The nanobody covered a patch of a DUF960 domain-containing protein from Enterococcus where a helix, bearing both hydrophobic and acidic side chains, lay beside the exposed edge of a strand and the loop that followed it.

Target sequence: MFQNKGQRYVTKGVMDSLPVELQALCWNLIDQNSQKQLPLDYLQIFEFSTEKGNQKLVHRQEEPEERKEYLISPKLRLKSVSQKIWVIDSGEYQTMLLPEEY

Starting nanobody sequence: QVQLQESGGGLVQPGSSLRLSCAASGFTFSRYLMHWVRQAPGKGPEWVSIINPSGNLTNYATSVKGRFSISRDNPSKTLYLQMNSLRPEDSAVYYCARLLFSISGGLIYIDFGYRGQGTQVTVSS

Backbone model:
Amino acid sequence: MFQNKGQRYVTKGVMDSLPVELQALCWNLIDQNSQKQLPLDYLQIFEFSTEKGNQKLVHRQEEPEERKEYLISPKLRLKSVSQKIWVIDSGEYQTMLLPEEY
Amino acid sequence: QVQLQESGGGLVQPGSSLRLSCAASGFTFSRYLMHWVRQAPGKGPEWVSIINPSGNLTNYATSVKGRFSISRDNPSKTLYLQMNSLRPEDSAVYYCARLLFSISGGLIYIDFGYRGQGTQVTVSS
Repeated sequence: MFQNKGQRYVTKGVMDSLPVELQALCWNLIDQNSQKQLPLDYLQIFEFSTEKGNQKLVHRQEEPEERKEYLISPKLRLKSVSQKIWVIDSGEYQTMLLPEEY
Repeated sequence: QVQLQESGGGLVQPGSSLRLSCAASGFTFSRYLMHWVRQAPGKGPEWVSIINPSGNLTNYATSVKGRFSISRDNPSKTLYLQMNSLRPEDSAVYYCARLLFSISGGLIYIDFGYRGQGTQVTVSS
């Protein structure tokens, strides 16, 4: 999954709730794993939260089960967010959406 | 060798328009999120606008929303900023940049990536 250069879409819900820099980070993390030839689930899960004033991100997938936790040190004008984001590979295109939009 | 070269700046009167260009080379331009940043004398850098790889998702700083338009032409590896209704407070050196992510030990830095030398925009009566 996520192997091809298909079109990438972002829903209005994500556009309204997640800064574009954090959207780009999610795509970058998927692309890094794809370049490493790691097995990627069709569903990539990104959980943004605030912990003690710091922006935290959990990136996980269910099959194979993987979970990585990050602290994000943004440089410019990024406001902290608490938001769950899904990225789904549908074959010829990939969509970033809110879970409730599925 | 990543290279970004900005052009199109100049000295203009308030209310004028300018179109900035950024020529990119040394990387797969169509795969990267690009943005414009500006820096006025004595101030820190200010994010202006951002555009995704396909060019269909954009965002702007509140101070320029409705007046500026970011676009890209992936075949020619060129990023643009159309600036309309220019104001004196828009005066700055404008840089195009590729977003940089650095990941080490569970810590992510999001920073301005590689940028060019900038192009000066001066809005003065």

All structures and outcomes here were computed, with each effect inferred from a predicted interface and nothing measured. Residues were numbered sequentially along each chain, without an antibody numbering scheme.

In the starting model, the binder's CDR3 ran along the target from Y70 to L76 and leaned on the helix around target L25, while CDR1 and CDR2 reached other parts of the helix and residues nearer the target's N terminus. Each trial made substitutions in the baseline, meaning the best binder design up to that point.

Trial 1 combined S54Q in CDR2 with F101N in CDR3. S54 had only grazed target Q7 and R8, whereas F101 had rested against A24, L25 and N28 on the target helix. The variant ranked far lower than the starting design and could not be placed on the target with confidence. Loss of the aromatic ring was the more obvious suspect, although this pair could not separate the two effects.

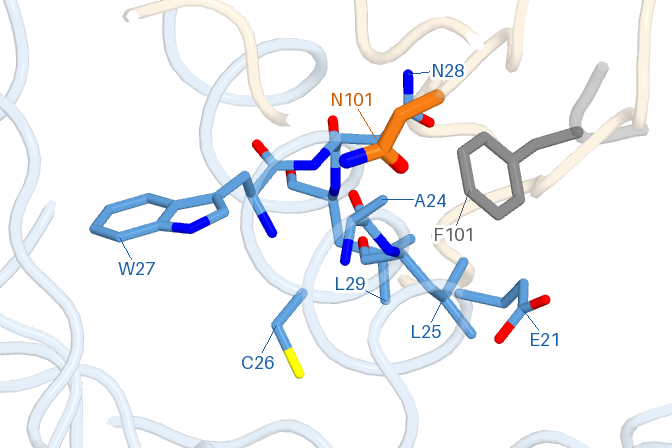
F101N beside target A24, L25 and N28, with the old side chain in gray, the new one in orange and target residues in blue. Here and below, any dashes link polar atoms that lie close in one sampled model; a bond that most other predictions lack is treated as absent in the text.

Trial 2 made I108N and D111E, both in CDR3. I108 had nestled among target L25, Y70 and I72 while its backbone hydrogen-bonded to those of target L71 and S73, and D111 had formed a salt bridge with target K75. The pair was expected to reduce affinity. No reliable pose emerged, but since glutamate kept the negative charge, putting a polar amide in a hydrophobic cluster seemed the likelier cost.

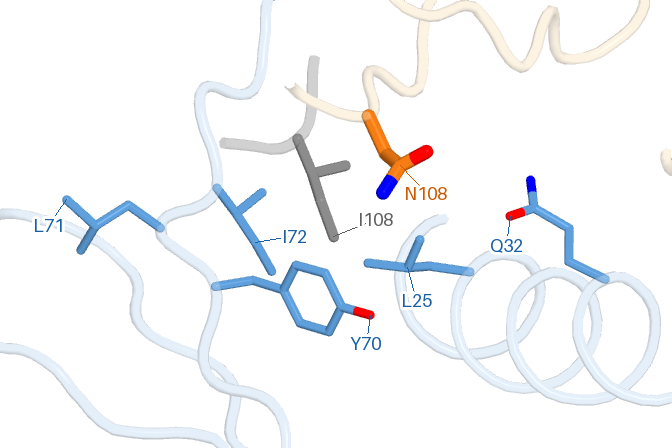
I108N among target L25, Y70, L71 and I72.

Trial 3 made I108L alone, exchanging the side chain that met target L25, Y70 and I72 for its isomer. This was expected to be a much weaker binder, and its position on the target was uncertain. Hydrophobicity was evidently not enough here. Isoleucine branches at the beta carbon and favors an extended backbone, so it may have both fitted the cluster and supported the strand pairing better than leucine or asparagine.

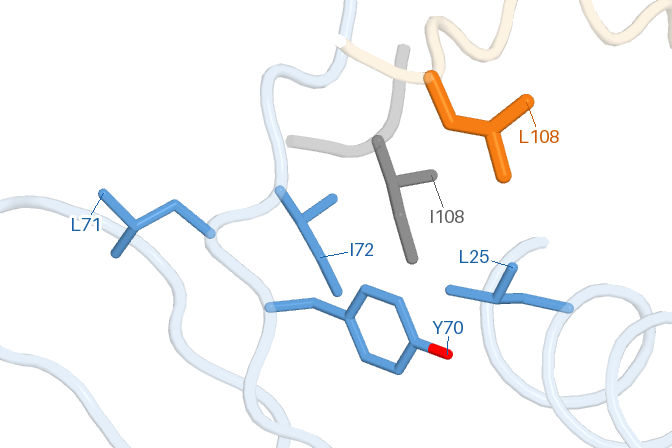
I108L next to target L25, Y70 and I72.

Trial 4 introduced I103P at a CDR3 position that had leaned on target Y70. It ranked far below the baseline, with no dependable model of the complex. Proline offers less hydrophobic reach, lacks a backbone NH and restricts the chain, so it could have cost both the tyrosine contact and the shape of the loop.

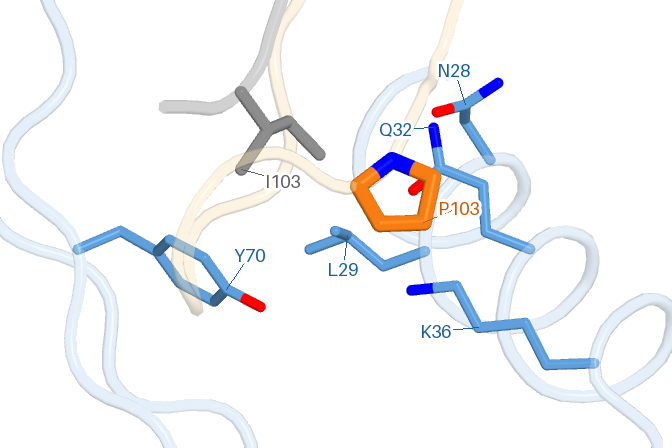
I103P near target L29, Q32 and Y70.

Trial 5 paired L33H in CDR1 with I110K in CDR3. L33 had touched target A24, and I110 had touched target I72. Together they were expected to reduce affinity sharply. The prediction did not settle on a pose. Both substitutions put polar groups where aliphatic side chains had met nonpolar ones, and either could have been responsible.

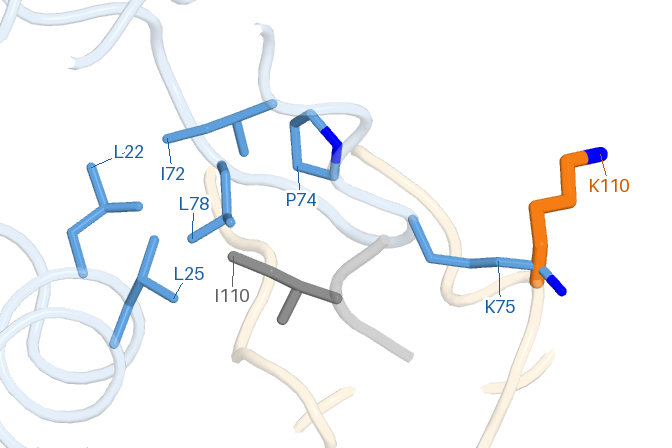
I110K with target L22, L25, I72 and K75.

In trial 6, I110P and F112K replaced the CDR3 residues that had lain against target I72 and L76, respectively. The design ranked lower, and its contacts could not be read reliably. Proline may have bent the end of the paired segment, while lysine was probably a poor partner for a leucine flanked by the basic target residues K75 and R77.

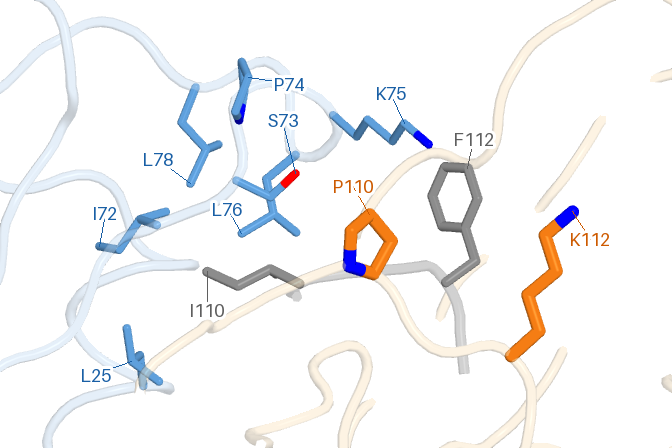
I110P and F112K along target I72, K75, L76 and L78.

Trial 7 made F101N by itself, removing the ring that had covered target A24, L25 and N28. A much weaker binder was expected, again without a trustworthy pose. This substitution was thus sufficient for a large drop like that in trial 1, presumably because a small amide could not cover the helix face as phenylalanine had. The effect of S54Q remained unknown.

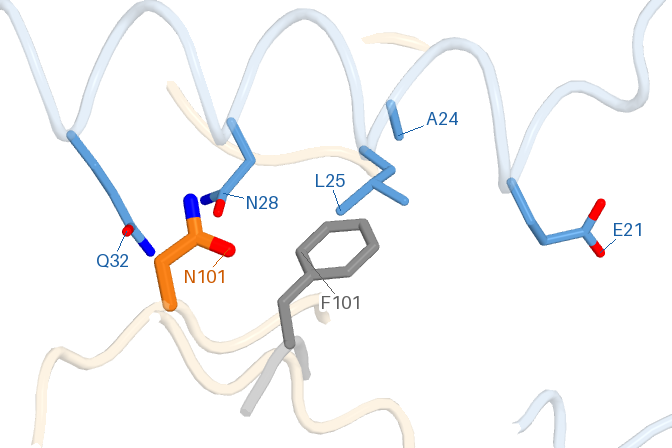
F101N facing target A24, L25, N28 and Q32.

Trial 8 combined I103P with I110L, changing the isoleucines that had contacted target Y70 and I72. It ranked far lower and gave no clear binding arrangement. Because I103P had already produced a large drop alone, the result said little about leucine at binder position 110, except that it did not make up for the proline.

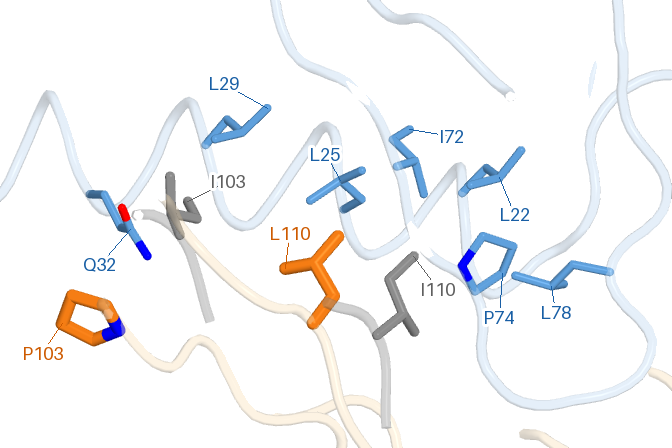
I103P and I110L with target L25, L29, Q32 and I72.

Trial 9 changed adjacent CDR3 residues through L107M and I108Y. L107 had sat against target L71, and I108 in the cluster of target L25, Y70 and I72. The expected affinity was greatly reduced, and the modelled placement was unreliable. A tyrosine too bulky for the site would fit the earlier results at position 108, though a contribution from methionine could not be excluded.

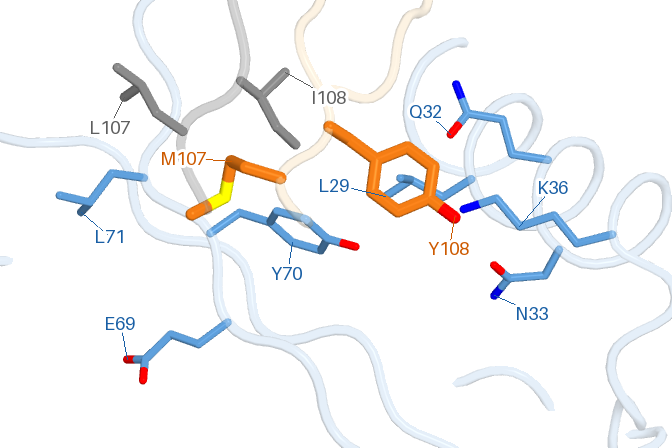
L107M and I108Y near target L29, Q32, Y70 and L71.

Trial 10 made R31G in CDR1 and L99N in CDR3. Binder R31 had contacted target K5 and formed a salt bridge with target D31, while lying close to the like charge of target R8. L99 had rested on target E21. The variant ranked lower. Neither new residue kept a steady contact with the target, suggesting that the lost interactions outweighed any relief of charge repulsion.

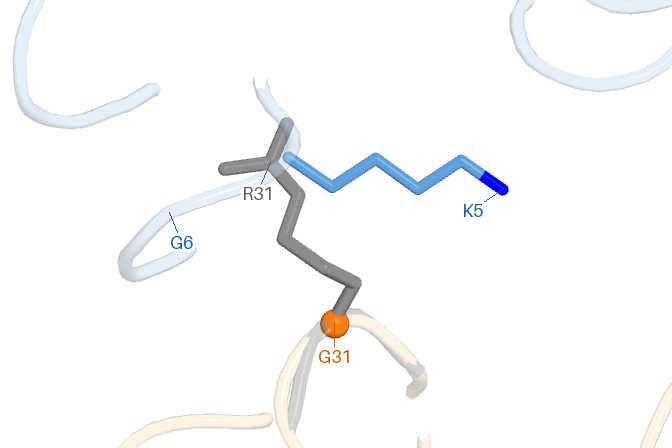
R31G beside target K5 and G6.

Trial 11 brought G106V and L107W into CDR3. Both old residues had engaged target L71, the glycine by a backbone hydrogen bond and the leucine by packing. This was expected to be a far weaker binder, and no convincing complex was predicted. Added bulk at either position may have kept the backbones from pairing. The starting design was still the baseline.

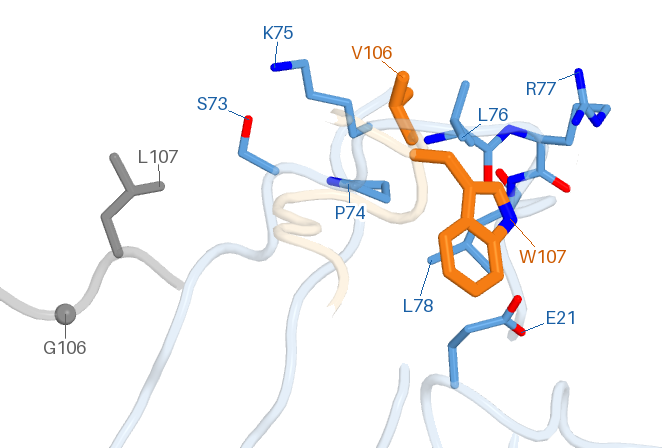
G106V and L107W, shown with target E21, S73, K75 and L76.

Trial 12 combined N52H in CDR2 with G106S. N52 had made no consistent contact, and G106 had supplied the backbone bond to target L71. The design ranked higher and became the baseline, carrying both substitutions forward. Serine preserved the backbone bond and H52 just reached target M15 and V20, while the contacts of binder L33 with target A24 and binder I50 with target V20 were lost. Histidine may have begun to cover a hydrophobic patch, but these small shifts did not clearly explain the gain or assign it to either substitution.

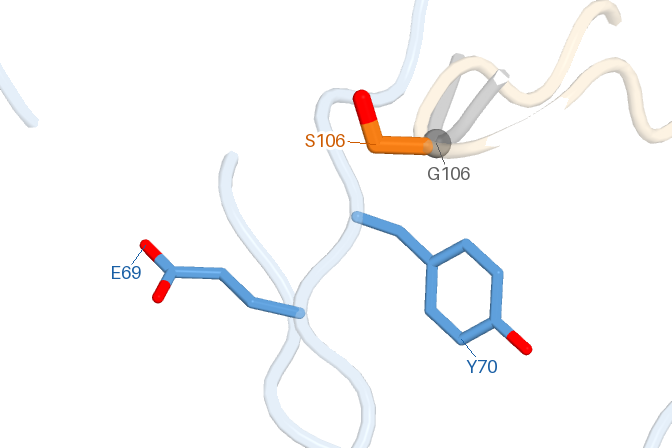
G106S beside target E69 and Y70.

Trial 13 made L57Y in CDR2, where the baseline's leucine had only brushed target M15. The substitution was expected to enhance affinity greatly and was kept in the new baseline. Y57 lay against target M15 and V20, and binder H52 now also packed against M15, although binder R31 lost a hydrogen bond to the backbone of target K5. The larger, flat ring probably filled space that leucine had left open, and aromatic rings generally pair well with methionine.

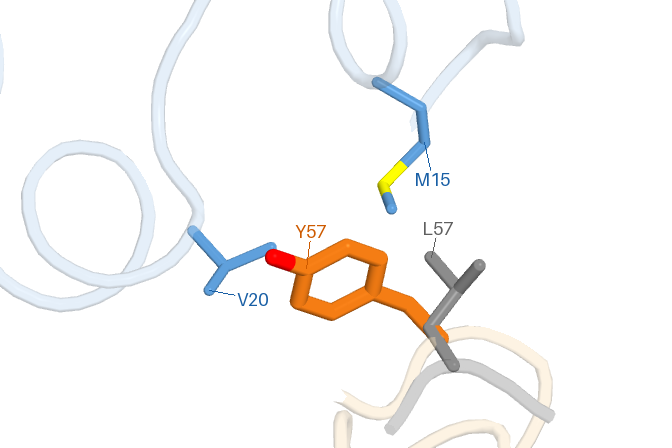
L57Y with target M15 and V20.

Trial 14 paired F101L with Y109H in CDR3. F101 had spanned target A24, L25 and N28, and Y109 had lain on target S73. The variant ranked far below the baseline. L101 retained target L25 and N28 but no longer reached A24, while H109 stayed on target S73 and added a hydrogen bond to it. Elsewhere, binder I50 regained target V20 and binder D111 lost its salt bridge to target K75. Poorer coverage of the helix would agree with the F101N result, but neither substitution was tested alone.

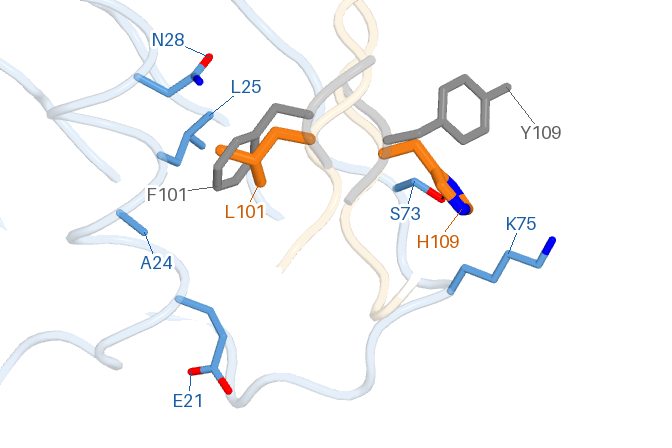
F101L and Y109H with target A24, L25, N28 and S73.

Trial 15 combined the reversion S106G with I110K. S106 had bonded to the backbone of target L71, and I110 in this baseline had touched target L76. A much weaker binder was expected, and its pose was unresolved. Glycine had supported the backbone bond in the starting design, so suspicion fell on the lysine, shared with trial 5, which would have brought a positive charge among hydrophobic residues and near target K75.

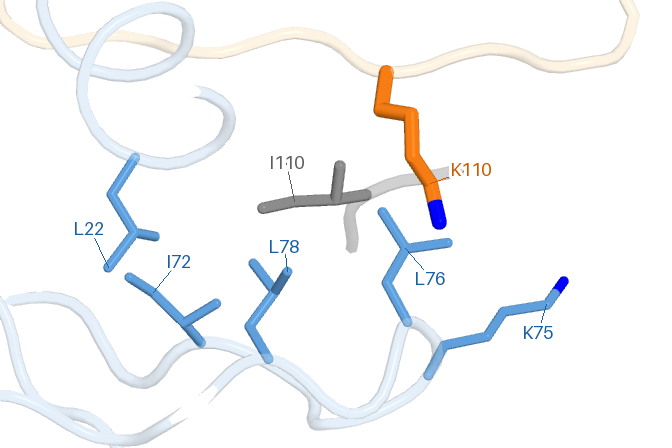
I110K among target I72, K75, L76 and L78.

Trial 16 introduced G105D at a CDR3 position that had been in faint contact with target Y70. It was expected to reduce affinity. The aspartate only skimmed target E69 and Y70, binder I103 picked up target L29, and the salt bridge from binder D111 to target K75 disappeared. Repulsion from the acidic E69 was one plausible cause, and loss of glycine's flexibility in the loop was another.

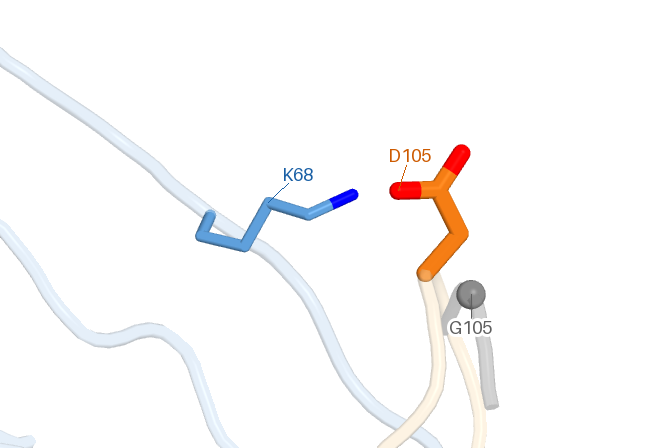
G105D near target K68.

Trial 17 joined S106G to F112I. The serine had held the backbone bond to target L71, and the phenylalanine had rested on target L76. This design ranked lower. G106 kept the bond, but I112 made no lasting contact with the target, which suggested that the shorter, branched side chain could not reach the leucine as the ring had.

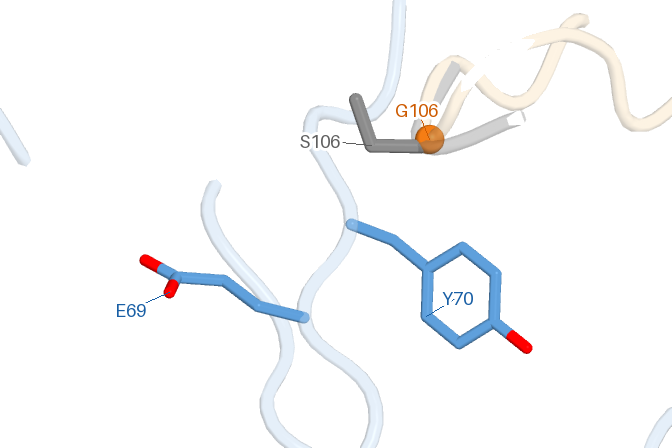
S106G next to target E69 and Y70.

Trial 18 combined I50K in CDR2 with S106G. I50 had lain against target E21, and S106 had paired with the backbone of target L71. The variant was expected to be a stronger binder and became the baseline. K50 packed against target V20 and E21 and formed a salt bridge with the glutamate, G106 kept the backbone bond, and binder Y57 lost its contact with V20. Lysine plausibly suited this spot by laying its aliphatic stem on the valine and its charged tip by the acid. That made it the likelier source of the gain, although the reversion was never tested separately.

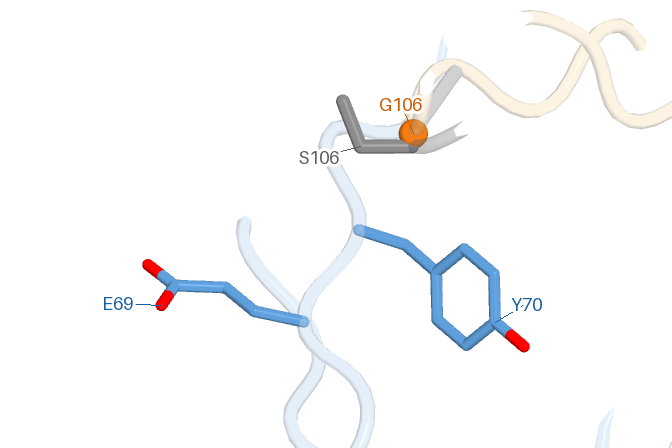
S106G alongside target E69 and Y70.

The design from trial 18 was the best overall. It ranked far higher than the start, had a confidently predicted interface, and carried I50K, N52H and L57Y, all in CDR2, with position 106 back at glycine.

Final nanobody sequence: QVQLQESGGGLVQPGSSLRLSCAASGFTFSRYLMHWVRQAPGKGPEWVSKIHPSGNYTNYATSVKGRFSISRDNPSKTLYLQMNSLRPEDSAVYYCARLLFSISGGLIYIDFGYRGQGTQVTVSS

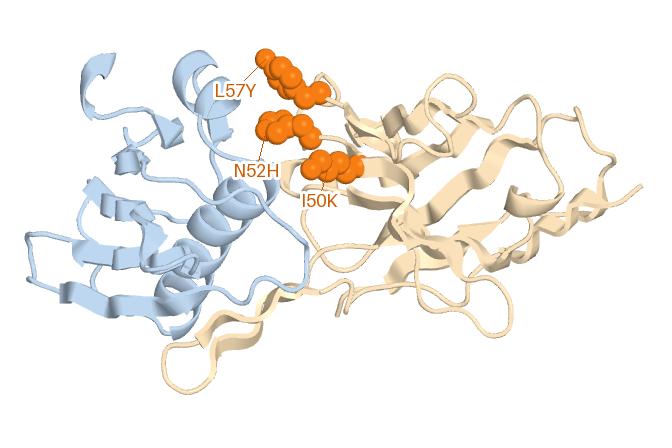
The whole final complex, with the target in pale blue, the binder in pale orange and the side chains of I50K, N52H and L57Y as orange spheres.

Taken together, the predictions favored a largely hydrophobic CDR3 that paired with the target's strand edge, with the backbones of binder residues 106 and 108 bonded to target L71 and that of 108 also to target S73. Single substitutions gave the clearest support for an aromatic F101 over target A24, L25 and N28, a beta-branched I108 among target L25, Y70 and I72, and isoleucine over proline at 103. Paired substitutions suggested keeping a small glycine or serine at 106, an aliphatic I110 against target I72 and L76, and the ring of F112 on target L76. In CDR2, they favored tyrosine at 57 against target M15 and, less directly, histidine at 52 beside it and lysine at 50 opposite target E21.

The predictions disfavored designs with proline in CDR3, polar or charged residues at its hydrophobic contacts, extra bulk at 106 to 108, aspartate at 105, or the joint loss of binder R31 and L99. Even an exchange as conservative as I108L was expected to reduce affinity greatly, so side-chain shape along the target's strand appeared to matter as well as hydrophobicity.